Fitting a Minibinder to a DUF4197 Protein

How does a small helical protein cover a surface where greasy side chains lie among charged and polar ones? Burying hydrocarbon is favorable, but a polar group stripped of water needs a new partner. Our target, a bacterial DUF4197 domain-containing protein, poses this problem to a 63-residue binder. Every structure here is a computer prediction, and every outcome is calculated from its interface rather than measured.

Target: MRSSLVHAEFGNFLKGIKKTVEGEELSESKITQGLKEALQIGTSNAVKTVSEVDGYYKNPKIRIPLPNAVQKVEKVLRTVGYGPQVDTFELSMNRAAEQAAPEAKSLFLDAIKQMTFSDARKILQGQDNEATLYFKDKTYNPLHDIFKPIVHTAMSEVGVTRTYQELEAKARSMPLTERWSLNLDDYVTDKALDGLFLMVAEEEQKIRQDPAARVTDLLKEVFSR

Starting binder: MSDEDFEKMEKEARSKYLWAIFLVEMAARGKMSPEMKKKLIEFVDEEYKKELAKIEELKKASQ

Predicted starting complex, target first:
Amino acid sequence: MRSSLVHAEFGNFLKGIKKTVEGEELSESKITQGLKEALQIGTSNAVKTVSEVDGYYKNPKIRIPLPNAVQKVEKVLRTVGYGPQVDTFELSMNRAAEQAAPEAKSLFLDAIKQMTFSDARKILQGQDNEATLYFKDKTYNPLHDIFKPIVHTAMSEVGVTRTYQELEAKARSMPLTERWSLNLDDYVTDKALDGLFLMVAEEEQKIRQDPAARVTDLLKEVFSR
Amino acid sequence: MSDEDFEKMEKEARSKYLWAIFLVEMAARGKMSPEMKKKLIEFVDEEYKKELAKIEELKKASQ
Repeated sequence: MRSSLVHAEFGNFLKGIKKTVEGEELSESKITQGLKEALQIGTSNAVKTVSEVDGYYKNPKIRIPLPNAVQKVEKVLRTVGYGPQVDTFELSMNRAAEQAAPEAKSLFLDAIKQMTFSDARKILQGQDNEATLYFKDKTYNPLHDIFKPIVHTAMSEVGVTRTYQELEAKARSMPLTERWSLNLDDYVTDKALDGLFLMVAEEEQKIRQDPAARVTDLLKEVFSR
Repeated sequence: MSDEDFEKMEKEARSKYLWAIFLVEMAARGKMSPEMKKKLIEFVDEEYKKELAKIEELKKASQ
């Protein structure tokens, strides 16, 4: 199914811009609104994609792997017949990310609502990933705060929480200088956000490389006046 | 290399150790004999000791 809503909105947007440039009455407000609408659709697509079952797990670009730190132990466990248990843990990390991802929609929408004309100009005239950088700046830390408790709850369903609590209790019995907590929730949350913003960047690329992306070239010419 | 660099390496080695122990414990929640679990923990302990030994060699080389 074509992204007909995006094309129709860009088509109307292009027609309005062409008409306005010819009449020298182009409104920066209309240009900003058109960009906001495109980004709203793009970020919604990214969130929807990663939120589906297997949205992270079966996407090799964003699948959350076991930490590099455990590669040797993972290999040994698989060799001696505990591969299914390792697979279950890896799957649980990806399921947690998929479950948390829907919460990003409202924060992206809020970031779009906050976008000023200056922000829109920078995105239109900047790097290929400038919109993605804007969203990271506005939403990364709030998303981390929202994702982490959801990740924690989702991981607990496979016994990860009990295992983590047992290990943490043992670690807390050590001298203070040797105390260490496993940052499983942070690892999964960080990887989930990395994957989410990779998908946002892919949606940004689609917007910039769409046939209507000549709008961006035209807008750059108008703003340089 | 500075003392901060060696402290970072030691923290990373401890993190790897605890992650490895965690993964063994997760696998053990399925069916795992006490003998197999003990061997896996011994393997993880040995890997940690090897990493600490490498860090000590680097400290000696920097003195």

Each design mutates the running best, initially this binder, and is compared with it.

Problem. In binder helix 1, W19 rests against target P67, V70, L182, L184 and Y187. How does binding shift, if at all, with W19L?

Solution. Predicted binding shifts downward. Leucine loses target L184 and Y187, and a new hydrogen bond from binder S15 to the target S181 backbone does not compensate. The pocket probably needs tryptophan's breadth.

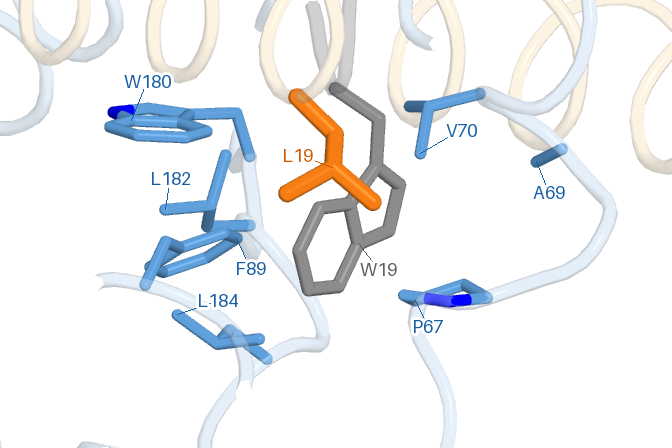
W19L is shown with the old side chain gray, the new one orange, and target residues including P67, V70 and L182 blue. Here and below, any dashes link polar atoms that lie close in one sampled model; the text goes by what most predictions agree on, which may be fewer bonds.

Problem. In helix 2, F43 lies against target K72, V73 and V76. Is F43I positive, negative or null for affinity?

Solution. Strongly negative, the prediction says. Isoleucine only grazes target V76, apparently lacking the ring's reach.

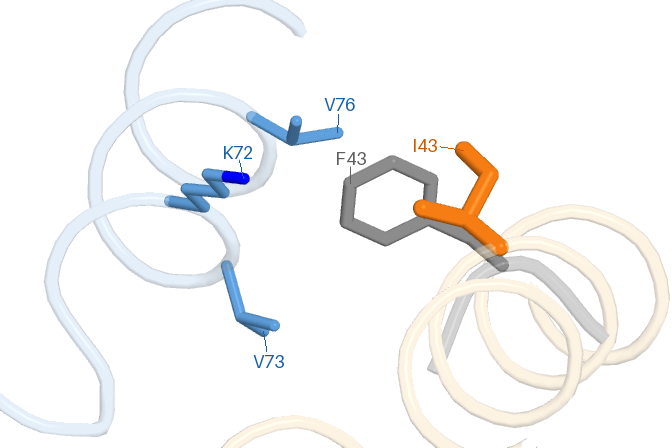
F43I appears beside target K72, V73 and V76.

Problem. M36, also in helix 2, touches target V80. Is M36W worth pursuing?

Solution. No, it is predicted to bind far worse. Tryptophan still meets V80, while binder V44 loses target V73. The bulky ring may displace helix 2.

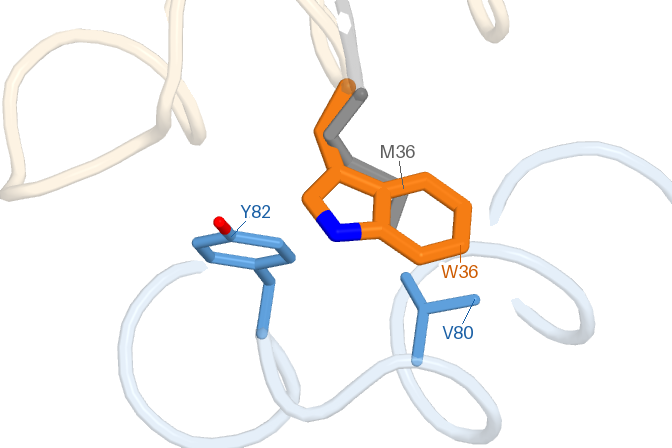
M36W appears with target V80 and Y82.

Problem. In helix 1, V24 grazes target V73 and L77, and M26 meets target V160 and T163. In helix 2, M36 touches target V80 and E46 has no lasting partner. Does V24I+M26Q+M36E+E46K enhance binding?

Solution. No, predicted binding is diminished. I24 meets target V73, Q26 hydrogen-bonds to target T163 and the V158 backbone, and K46 stays free. E36 trades target V80 for a hydrogen bond to Y82, while binder F43 loses target V73. Lost nonpolar contact may outweigh the new bonds, but no single mutation can be blamed.

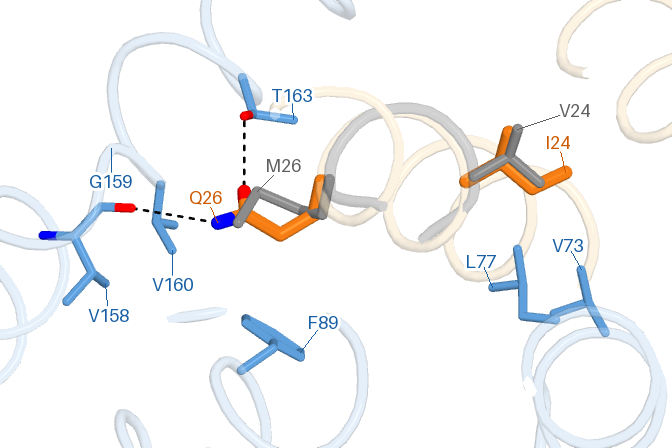
M26Q and V24I appear with target V73, V158 and T163.

Problem. Along helix 1, K16 touches target A69, and F22 sits among target F89, V160, T163, Y164 and L182; V24 and M26 lie as before. Which way, if any, does K16V+F22W+V24W+M26Q move binding?

Solution. Sharply downward in the prediction, with no reliable placement of the binder. Two added tryptophans may crowd the interface, but there are no contacts to check.

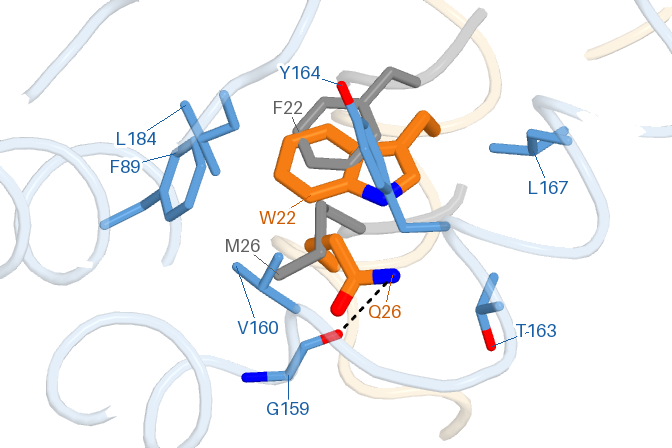
F22W and M26Q appear near target F89, V160 and T163.

Problem. Return to binder F43, against target K72, V73 and V76. How would you rate F43W for affinity?

Solution. Null, as computed. Tryptophan keeps all three partners. Binder L23 gains target V73, while binder L40 and V44 lose contacts. Set beside isoleucine, this suggests that position 43 needs an aromatic ring, and either serves. F43 stays.

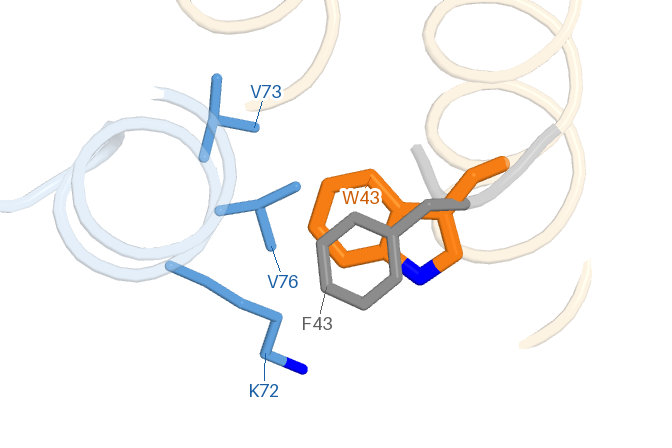
F43W appears beside target K72, V73 and V76.

Problem. In helix 1, K11 has no regular partner, and L18 touches target L167 and W180. Is K11R+L18R worth pursuing?

Solution. Yes, it is predicted to bind better and becomes the running best. R11 remains free, and R18 keeps only target W180, so the contacts do not explain the gain.

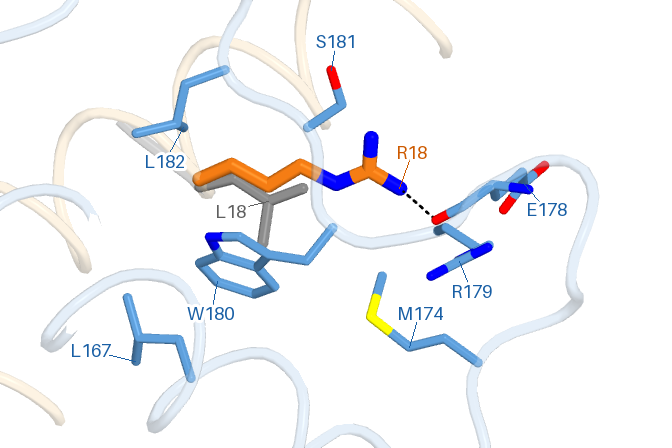
L18R appears with target L167, E178 and W180.

Problem. Binder V24 barely reaches the target, while L40 in helix 2 leans on target L77. Is binding enhanced by V24M+L40F?

Solution. No, modelled binding is greatly diminished. M24 skims target L77 and F40 adds target V76, but binder R29, M36 and V44 each lose a contact. The larger pair may wedge the surfaces apart.

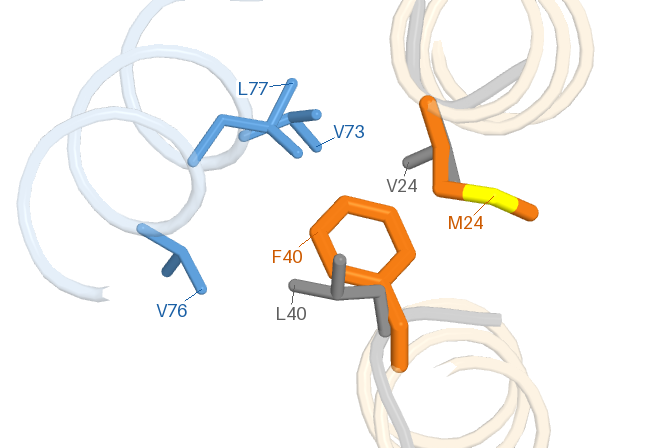
L40F and V24M appear with target V73, V76 and L77.

Problem. In helix 1, I21 touches target W180, L23 nestles among target V70, E74, L77 and F89, and R29 hydrogen-bonds to target T163 near the like-charged R162. L40 meets target L77. How does binding shift with I21Y+L23R+R29A+L40A?

Solution. Predicted binding falls steeply, and no dependable complex emerges. Burying charge at position 23 is one plausible cause among the four changes.

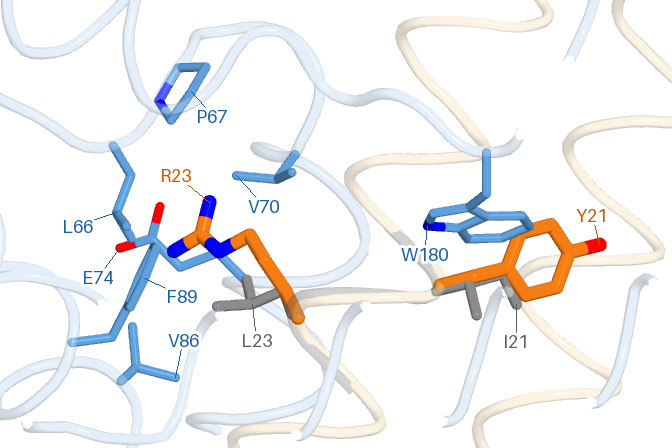
L23R and I21Y are laid onto the earlier design's pose near target V70, F89 and W180.

Problem. A27, in helix 1, touches target L77. Is A27V positive, negative or null for affinity?

Solution. Positive, by prediction, and it joins the running best. Valine keeps target L77 and adds Y82, Q85 and V86. Its two extra carbons probably fill a hollow that alanine leaves empty.

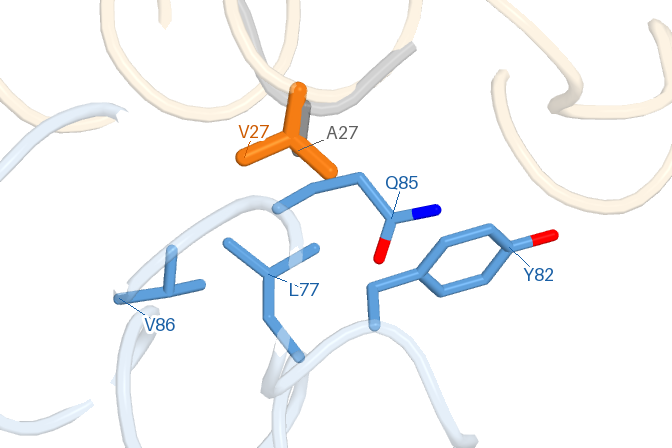
A27V appears among target L77, Y82, Q85 and V86.

Problem. Along helix 1, A20 touches target V73, and I21 meets target L167 and W180. E25 touches target L167 and forms a salt bridge with K170, while M26 lies against target F89, G159, V160 and T163. Is A20S+I21M+E25L+M26Q worth pursuing?

Solution. Yes, expected binding improves, and all four enter the running best. S20 keeps target V73, M21 meets target L167 and K170, and L25 covers target E166 and L167. Q26 hydrogen-bonds to target T163 and the V158 backbone. Binder K37 gains a salt bridge to target E166, though binder R29 loses its hydrogen bond. Nonpolar cover beside well-paired polar groups may explain the gain, but M26Q also occurs in designs that fare worse and cannot take the credit alone.

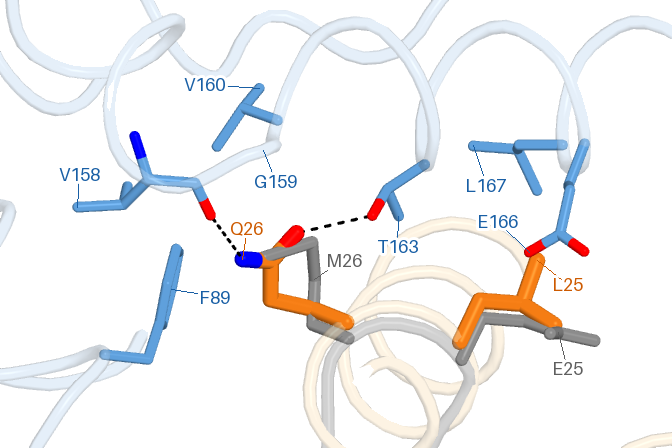
M26Q and E25L appear with target V158, T163, E166 and L167.

Problem. Binder Q26 now makes those hydrogen bonds, and Y17 in helix 1 grazes target K170. In helix 2, D45 pairs with that same lysine and Y48 skims target M174. Does Y17E+Q26Y+D45Y+Y48L enhance binding?

Solution. No, predicted binding is severely diminished, and the binder's position is uncertain. Losing glutamine's hydrogen bonds and aspartate's salt bridge could contribute, as could replacing either tyrosine.

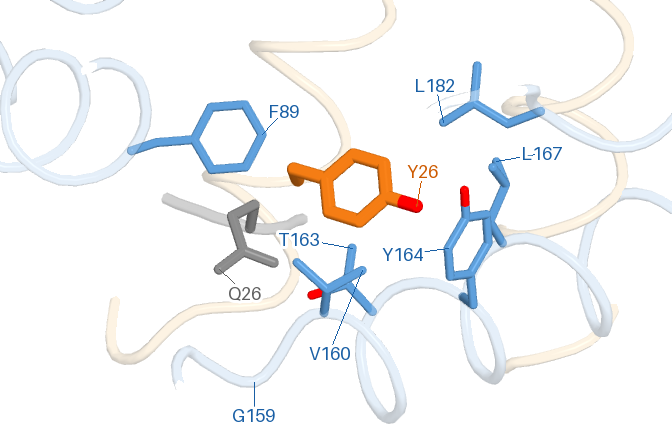
Q26Y is laid onto the earlier design's pose near target F89, V160 and T163.

Problem. Neither S15 in helix 1 nor K39 in helix 2 consistently touches the target. Does binding shift with S15N+K39A?

Solution. Predicted binding holds level. N15 just brushes target A69 and A39 stays free, so both positions seem peripheral. Neither mutation is kept.

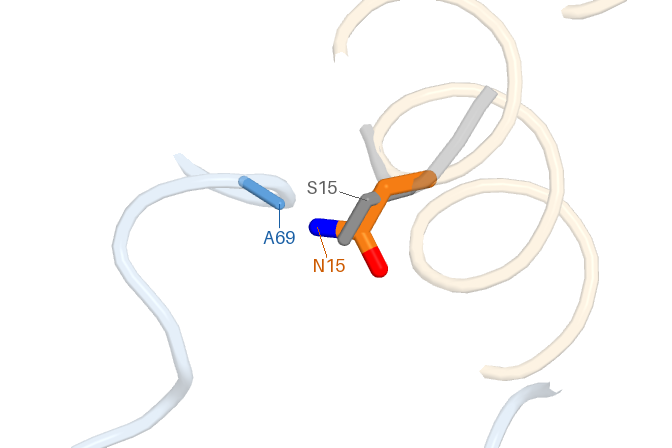
S15N appears beside target A69.

Problem. Binder Y17 makes only glancing contact with target K170. How would you rate Y17D alone?

Solution. Strongly negative for predicted affinity, with no trustworthy bound arrangement. So light a contact does not explain this. Tyrosine may support the binder's own fold, or aspartate, a poor helix former, may disturb it.

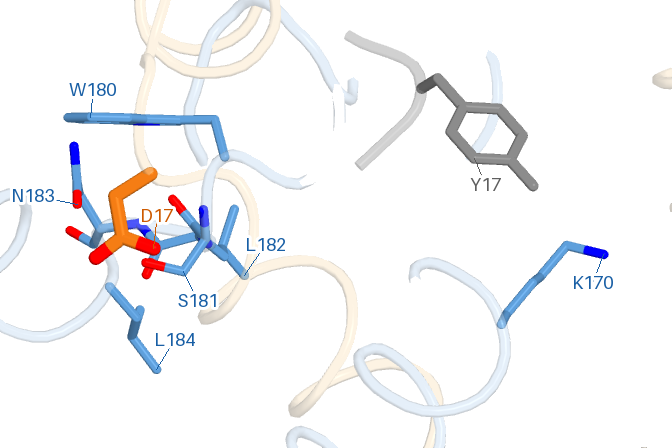
Y17D is laid onto the earlier design's pose near target K170, W180 and L182.

Problem. Binder Y17 and D45 lie by target K170, R18 rests on target W180, and L23 meets target V70, E74 and L77. Is Y17N+R18I+L23K+D45N worth pursuing?

Solution. No, it is expected to bind far worse and cannot be placed reliably. Charge at position 23 and loss of Y17 are again suspects, though neither is isolated.

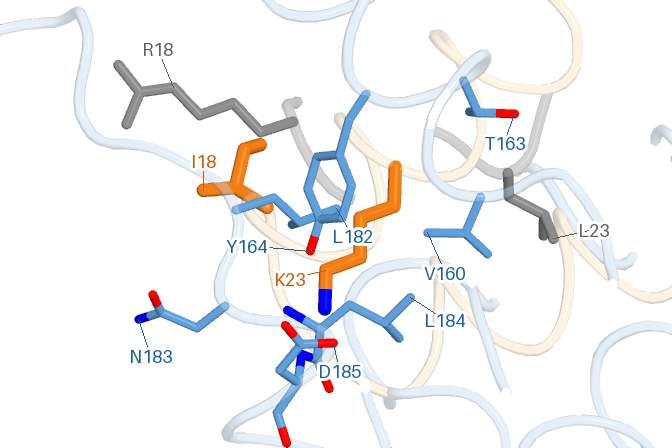
R18I and L23K are laid onto the earlier design's pose near target V160, Y164 and L182.

Problem. Binder K16 touches target A69. Is binding enhanced by K16T?

Solution. No, computed binding is essentially unaltered, and K16 stays. Threonine keeps target A69, although binder F43 and E47 pack less against target K72. That small alanine contact apparently needs neither length nor charge.

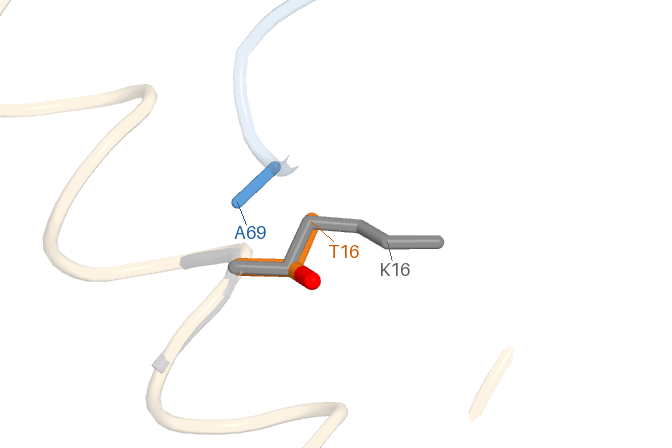
K16T appears beside target A69.

Problem. Binder W19 fills the pocket between target P67 and Y187, F22 meets target F89 and V160, and L23 and V27 share target L77. How does binding shift with W19N+F22V+L23Y+V27M?

Solution. Far downward, as modelled, with no credible complex. Shrinking two aromatics while enlarging their neighbors probably spoils the match in shape.

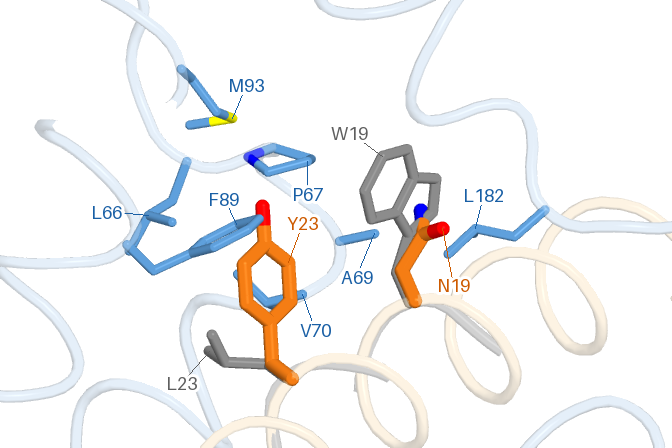
W19N and L23Y are laid onto the earlier design's pose near target P67, V70 and F89.

The overall best carries K11R+L18R+A20S+I21M+E25L+M26Q+A27V. Its interface is confidently modelled, and it is predicted to bind far better than the start.

Final binder: MSDEDFEKMEREARSKYRWSMFLVLQVARGKMSPEMKKKLIEFVDEEYKKELAKIEELKKASQ

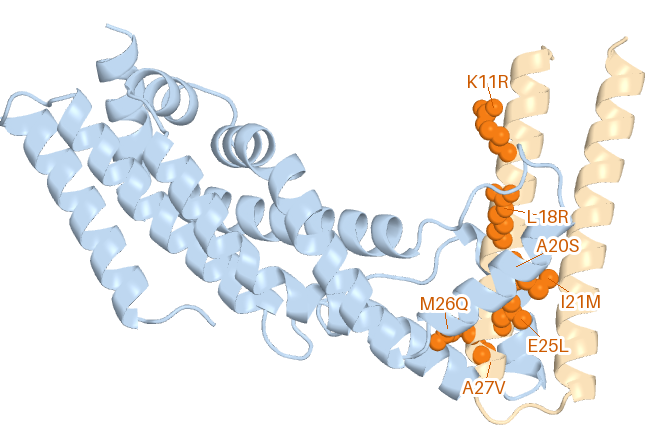
The final complex shows the target pale blue, the binder pale orange, and side chains that differ from the start as orange spheres.

What, then, does this target want? The predictions favor a nonpolar face on helix 1: a broad tryptophan at 19 reaching target L184 and Y187, F22 and L23 alongside it, and valine at 27 against target L77, Y82 and V86. On helix 2 they favor an aromatic ring at 43, lying across target K72, V73 and V76.

With less certainty, since they arrive together, they favor M21 and L25 over target L167 and glutamine at 26 bonding to target V158 and T163. Binder K37, D45 and E47 complete the modelled interface by pairing with target E166, K170 and K72, respectively.

The predictions disfavor smaller aliphatic side chains at 19 or 43, tryptophan at 36, aspartate at 17, and enlarging 24 and 40 together. Positive charge at 23 also looks risky, though that evidence comes only from combined mutations.